The binder covers a largely hydrophobic surface on a DUF5110 domain-containing protein from Sphingomonas sp. Leaf62. Aromatic and aliphatic side chains from strands and loops form the patch, with acidic residues and exposed backbone alongside. The binder is a three-helix minibinder of 65 residues.

Target: IDDEYMFGSAFLVAPVTQFRATSRSVYLPAGADWYDFATGAYLRGGQAITAAAPLATMPTYVRAGAIVPTGAEVQSTAEQPDGPYVLHVFTGKSGSHTLFEDDGLSEGYRNGQSSQIPLMWNEATKTLTIGARKGSFPGMVAKRAMSVRFHTPGKAVAPDFADNAATAFVYDGREVGVRLTGRPKVH

Starting binder: RIKELTEEEFKKLIKFLQEIFREYKEFVNVKQLKNLLYVFEFYMRKNKEIRKLAEEFLKELEAYR

This is the structural model for those sequences.
């Protein structure tokens, strides 16, 4: 298959190369399950499907077990760099992701300075672990609002990455456990 | 078999989607496109060029609706 691509470890993308096509065939690799990024539908791997392909989009799928962080929409250049993170957890399988932080406005990458937050979803325990922060950089936001959005196989709801309505909690660098049906618990 | 999309290929893809949007605005699913760009902007935040491109495209989409 030479017209499907992985983008990072979490995303399968299948660009539409034929002008005015409205659908295409997509193979979902075996060994993983996938969420349709447009609809939230849970799909088993190891099959080919026919995907709707509206203009200016492409069929996109998220691996079950993926943890996809997003930032709050910045309303102006004067907005504080301490805006909240939203962690989208695509359940059904266990998975991990390392969230890197740096000064998005500077060239701190020249110094190799950043911080890392390990993220782990354990499907058996239905628990997201937001690990202890490792490392630091000048201007690091030590306390950051975070919220978690869970996407589950039993409820096909299109993801909305622009919606910041989730209940936030404050992450201060110490490990936090978030259960699918519970409140965050600091370790 | 399934190849990983390079950063340069991804940049070309974003620009292609932007061109299609500009030409066929009323036929585009803007909400789905915004969702893609929000994720990719944050996920690719270390690549300043891609991040800026996604931010500019998001602003264009916001102005349309």

All structures and all shifts in binding described here come from computation, and none has been checked by measurement. Each variant is compared with the baseline, the best design up to that point. Residues belong to the binder unless marked as the target's.

## Variant 1: positions 40 and 45

F40→Q/R45→K is predicted to be neutral. In helix 2, glutamine nearly gives up the contact that F40 makes with target F7. In the following loop, lysine reproduces arginine's hydrogen bond to the backbone of target F100, as expected of another long, basic donor. The starting design remains the baseline.

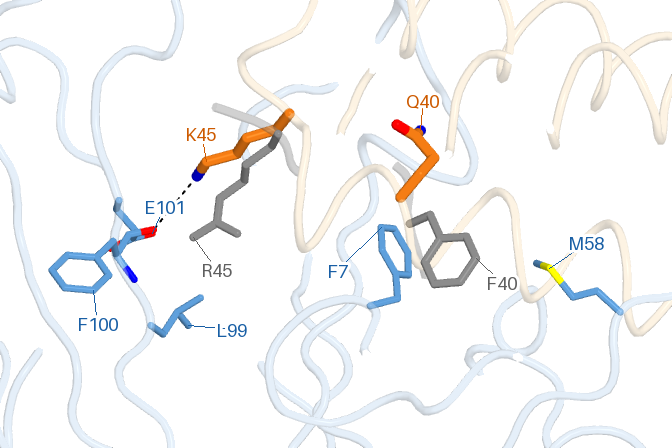
F40→Q and R45→K near target F7 and F100, with old side chains gray, new ones orange and target residues blue. In every panel, a dashed line is a polar contact in that particular model; the text follows the consensus of the predictions, so the two can differ.

## Variant 2: positions 13 and 24

L13→I/Y24→N leaves the modelled interaction about as strong, and is not kept. In helix 1, isoleucine holds target M58 but loses target P15. The smaller asparagine at loop position 24 still meets target L55 but no longer target F19. Both lost contacts seem dispensable here.

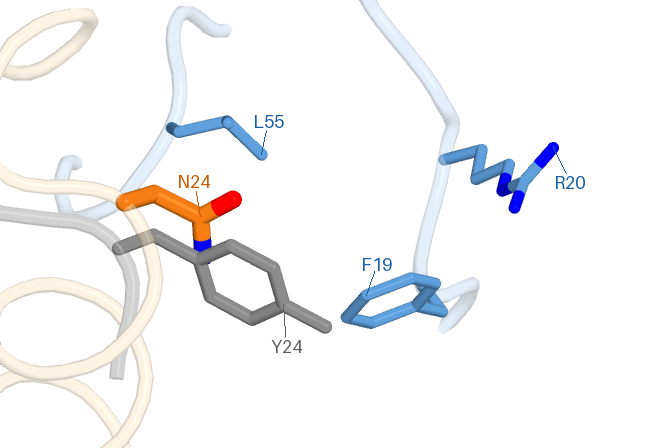
Y24→N beside target F19, R20 and L55.

## Variant 3: positions 4 and 51

The prediction for E4→H/R51→T is again neutral. Histidine in the N-terminal loop rests on target M6, which glutamate only grazes, while position 51 in helix 3 has no steady contact either way. The added packing brings no evident benefit, and the baseline stands.

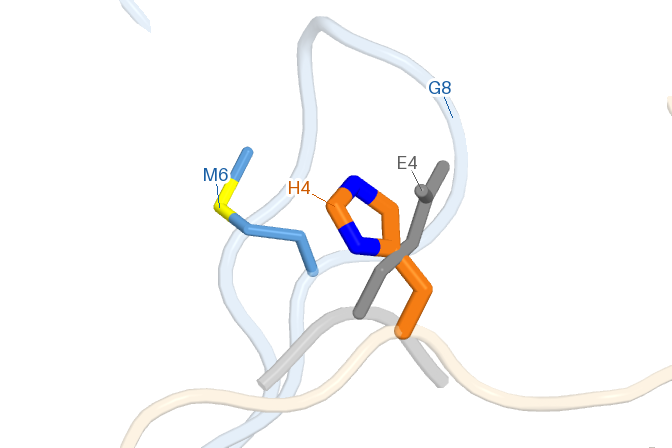
E4→H next to target M6 and G8.

## Variant 4: positions 5 and 42

With L5→V/F42→H, predicted binding hardly changes, so neither is adopted. Valine loses the backbone hydrogen bond to target M6 but adds packing on target F7. In helix 2, F42 lies against target P69, T70, G71, Y85 and L99, whereas the more polar histidine retains only the proline. New bonds from K3 to target D3 and E4 may offset these losses.

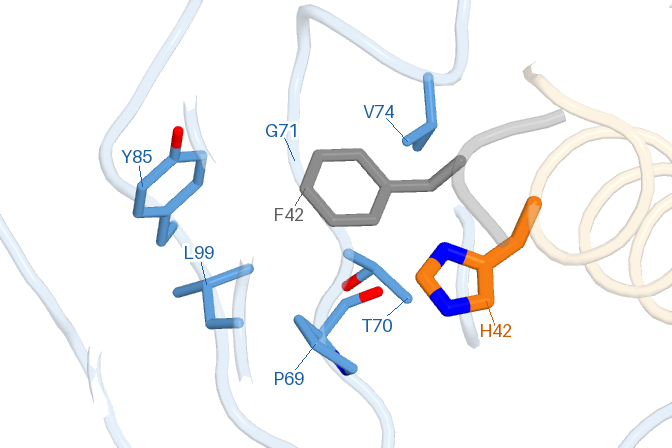
F42→H among target P69, T70, G71, Y85 and L99.

## Variant 5: positions 28 and 32

V28→A/Q32→F is predicted to be beneficial. Alanine at loop position 28 mostly withdraws from target A56. In helix 2, Q32 packs only on target A38, while phenylalanine also reaches target F37, T57 and T60. Covering this patch with a nonpolar ring is the likely source of the gain, although the substitutions are not tested separately. Both enter the baseline.

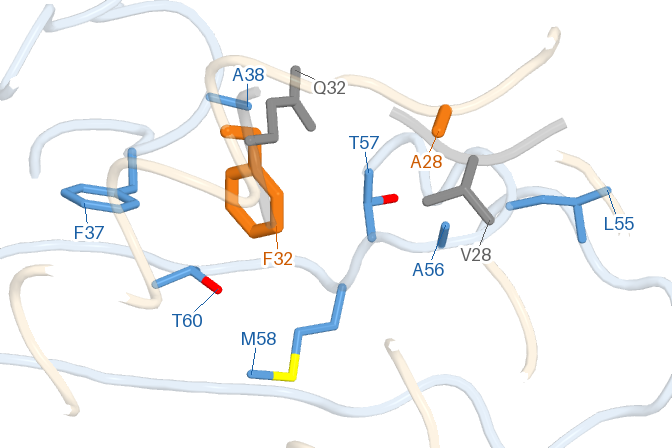
V28→A and Q32→F against target F37, A38, A56, T57 and T60.

## Variant 6: positions 3, 32 and 51

K3→Q/F32→L/R51→D is predicted to be strongly deleterious and is discarded. In the baseline, K3 lies on target Y5 and pairs its backbone with target M6, F32 covers its patch, and R51 has no lasting contact. The variant cannot be placed reliably on the target, so contacts cannot explain the loss.

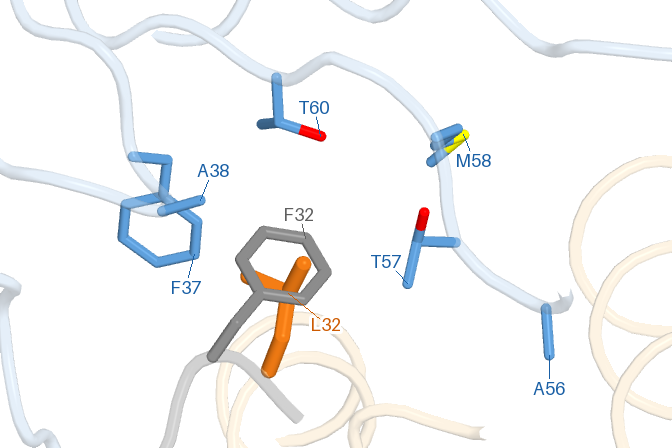
F32→L with target F37, A38, T57 and T60.

## Variant 7: positions 46 and 55

The modelled interaction gets weaker with K46→V/E55→Y, and the baseline is retained. Loop residue K46 forms a salt bridge with target D102 and touches target G104; the short, uncharged valine finds no steady partner. Tyrosine in helix 3 gains packing on target V74 and Q75. Leaving position 46 without any contact may cost more than this repays.

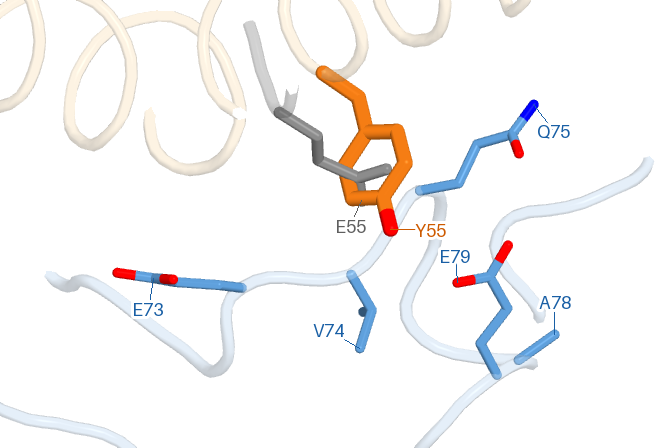
E55→Y near target E73, V74 and Q75.

## Variant 8: positions 3 and 46

K3→R/K46→H has no clear predicted effect and is set aside. Arginine preserves the contacts with target Y5 and M6. Histidine gives up the salt bridge to target D102 but, unlike valine, settles against target F100. The salt bridge therefore looks replaceable, perhaps provided another contact takes over.

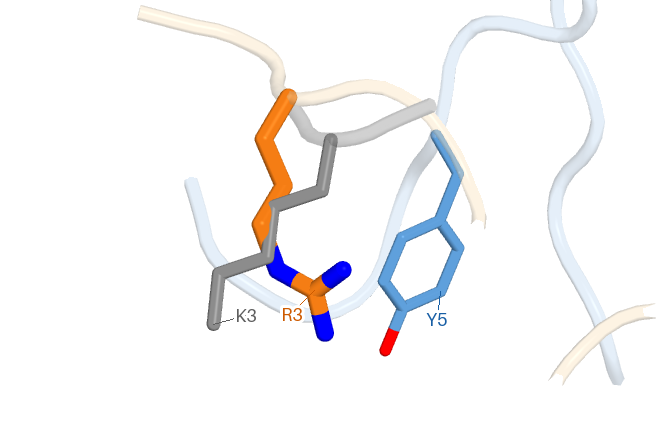
K3→R alongside target Y5.

## Variant 9: positions 4, 17 and 41

For E4→N/L17→V/E41→K, the modelled interaction gets stronger. N4 only brushes target M6 and G8, and position 17 in helix 1 trades target T57 for A56. In helix 2, E41 grazes target Q75 and K41 grazes target E73. These modest changes explain little, though removing two acids and adding a base may suit the target's nearby negative charges. All three are carried forward.

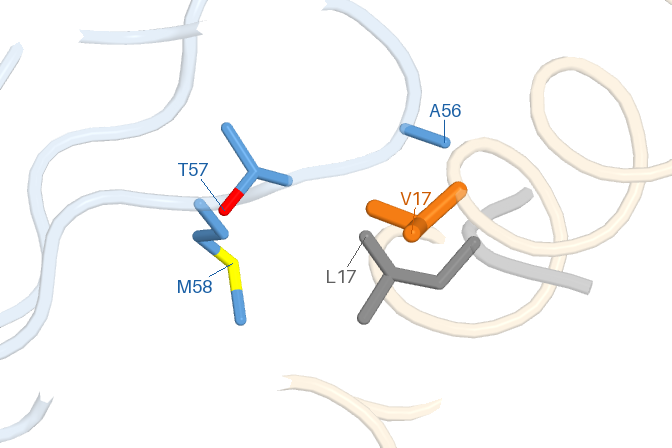
L17→V beside target A56, T57 and M58.

## Variant 10: positions 10 and 38

F10→S/Y38→K is predicted to be beneficial and becomes the baseline. Serine in helix 1 all but abandons the packing of F10 on target F7. In helix 2, Y38 packs on target T70 and F161, whereas lysine hydrogen-bonds to the backbone of target F161. Elsewhere, N4 now packs on target M6 and bonds to the backbone of target G8. The new polar contacts may outweigh the lost rings, but neither substitution can be credited alone.

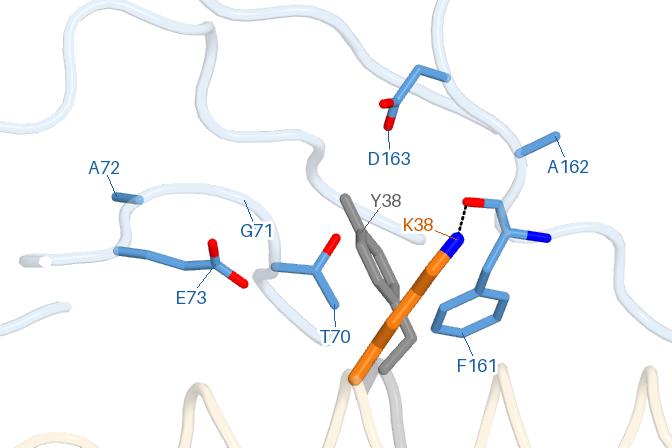
Y38→K near target T70, E73 and F161.

## Variant 11: positions 16, 41 and 55

F16→Y/K41→V/E55→Q comes out neutral in the prediction, leaving the baseline unchanged. Tyrosine's hydroxyl lets position 16 in helix 1 bond to the backbone of target V16, which phenylalanine only skims. Valine removes the salt bridge that K41 now makes with target E73. Glutamine, in turn, removes the negative charge of E55 near that same acid and packs on target V74. Gains and losses plausibly cancel.

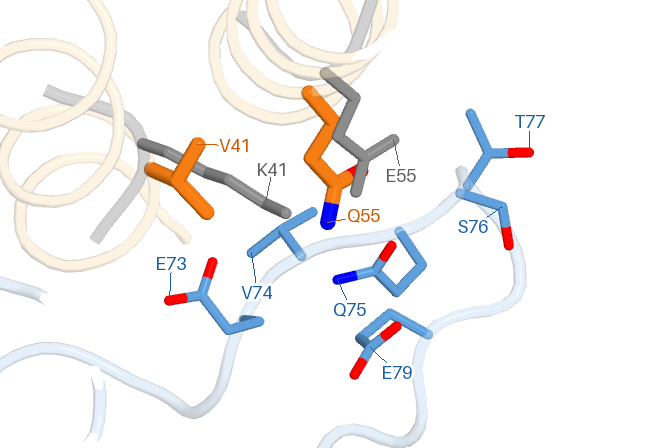
K41→V and E55→Q around target E73, V74 and Q75.

## Variant 12: positions 32 and 35

F32→Y/N35→W makes the modelled interaction much weaker and is dropped. Tyrosine keeps target F37 and A38 and hydrogen-bonds to target T60 and the backbone of target M58. Also in helix 2, tryptophan packs more widely than N35, reaching target T70 and H88, but lacks its bond to the backbone of target P159. K38 and V39 both lose their hold on target F161. The extra bulk may disturb the helix's fit, so more contacts need not be better.

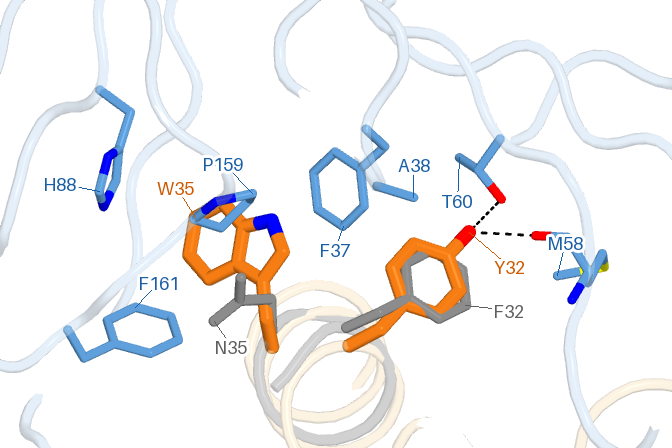
F32→Y and N35→W among target F37, M58, T60, P159 and F161.

## Variant 13: positions 2 and 5

A large deleterious effect is predicted for I2→V/L5→N, which is not kept. In the N-terminal loop, the shorter valine loses target Y5 and P29 while gaining target M6. Asparagine preserves the backbone bond to target M6 but sheds leucine's packing on target Y5 and V13, and N4 loses its contacts too. Since valine is tolerated at position 5 in variant 4, nonpolar packing may matter more here than the backbone bond.

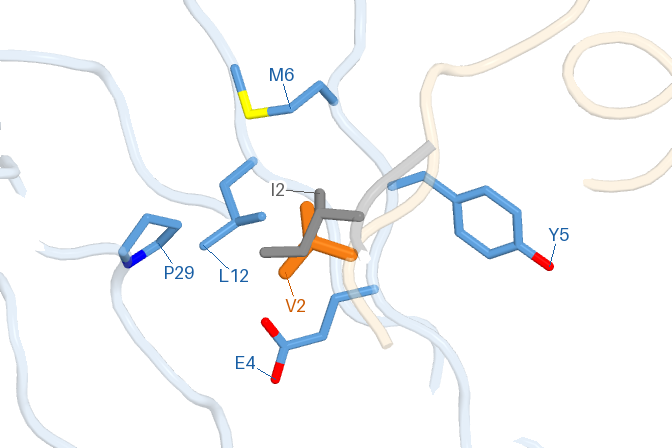
I2→V near target E4, Y5, M6, L12 and P29.

## Variant 14: positions 32 and 36

Predicted binding weakens with F32→I/L36→Y, so the baseline holds. Isoleucine reaches only target A38, much like the original glutamine. One helical turn along, tyrosine keeps target F37, adds target T60 and exchanges leucine's packing on target M58 for a bond to its backbone. This apparently fails to replace the coverage of F32.

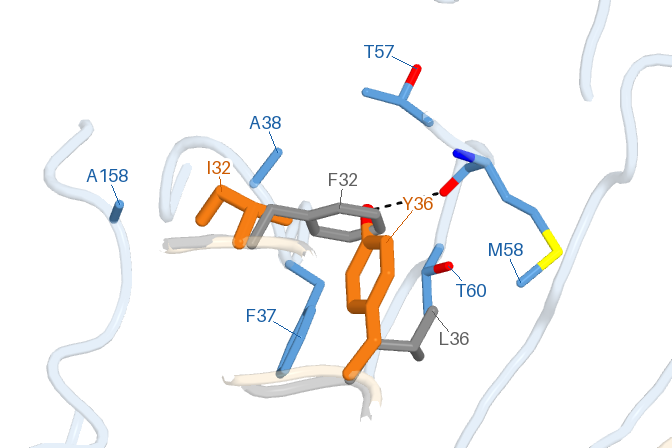
F32→I and L36→Y facing target F37, A38, M58 and T60.

## Variant 15: positions 43 and 46

Y43→V/K46→H is predicted to be strongly deleterious and is rejected. In helix 2, valine retains target F7 but loses tyrosine's contact with target G8. Histidine swaps the salt bridge with target D102 for packing on target L99 and bonds to the backbone of target F100, and the binder shifts on the target. Because H46 is tolerated in variant 8, on an earlier baseline, the missing ring at 43 is the likelier cause.

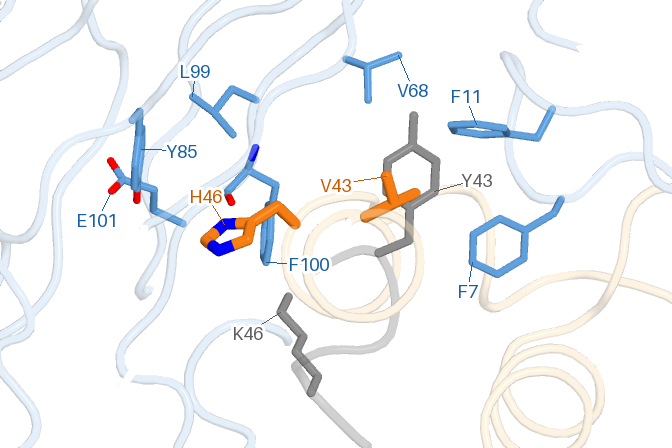
Y43→V and K46→H with target F7, L99 and F100.

## Variant 16: positions 40 and 45

With F40→Y/R45→V, the modelled interaction gets far weaker, and neither substitution is kept. Tyrosine still packs on target F7. Valine touches target Q75 and F100, but its side chain cannot supply arginine's hydrogen bond to the target F100 backbone. That bond survives in the neutral variant 1, which points to position 45, though the added hydroxyl and lost contacts at N4 and L5 could contribute.

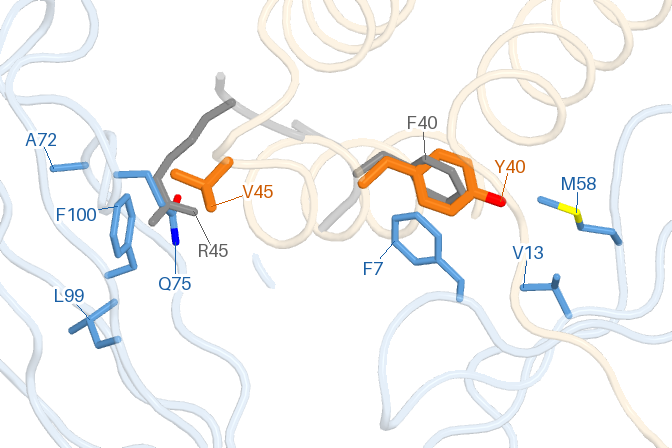
F40→Y and R45→V near target F7, Q75 and F100.

## What the target wants

The best design is variant 10, carrying E4→N/F10→S/L17→V/V28→A/Q32→F/Y38→K/E41→K. It is predicted to bind far more strongly than the start, with a confidently modelled interface.

Final binder: RIKNLTEEESKKLIKFVQEIFREYKEFANVKFLKNLLKVFKFYMRKNKEIRKLAEEFLKELEAYR

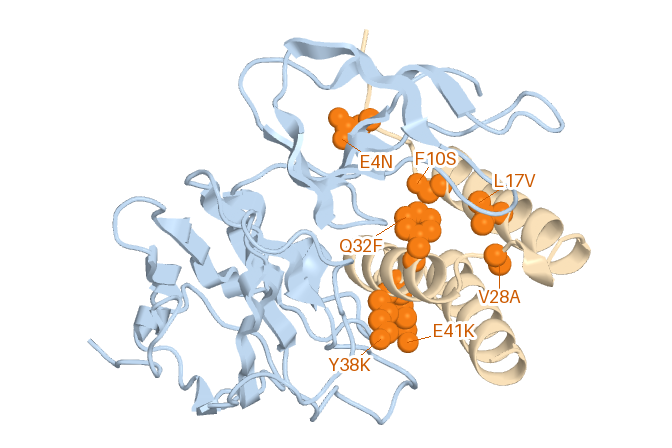
The final complex, with the target pale blue, the binder pale orange and side chains that differ from the start as orange spheres.

Every variant combines substitutions, so preferences at single positions remain inferences. The predictions favor a mostly nonpolar face on helix 2: phenylalanine at 32 over target F37, A38, T57 and T60, leucine at 36, the unvaried valine at 39, and tyrosine at 43 beside target F7. In the N-terminal loop, they favor isoleucine at 2 and an aliphatic side chain at 5 against target Y5.

Around this core, they favor hydrogen-bond donors facing target backbone: asparagine at 35, lysine at 38, and arginine or lysine at 45. Lysine at 41 and 46 complements target E73 and D102, though each can be traded away. Positions 10, 13, 24 and 42 tolerate reduced packing in the combinations tried.

The changes to avoid are those that accompany predicted losses: replacing F32, adding bulk at 35 or 36, trimming I2 while making position 5 polar, and putting valine at 43, 45 or 46.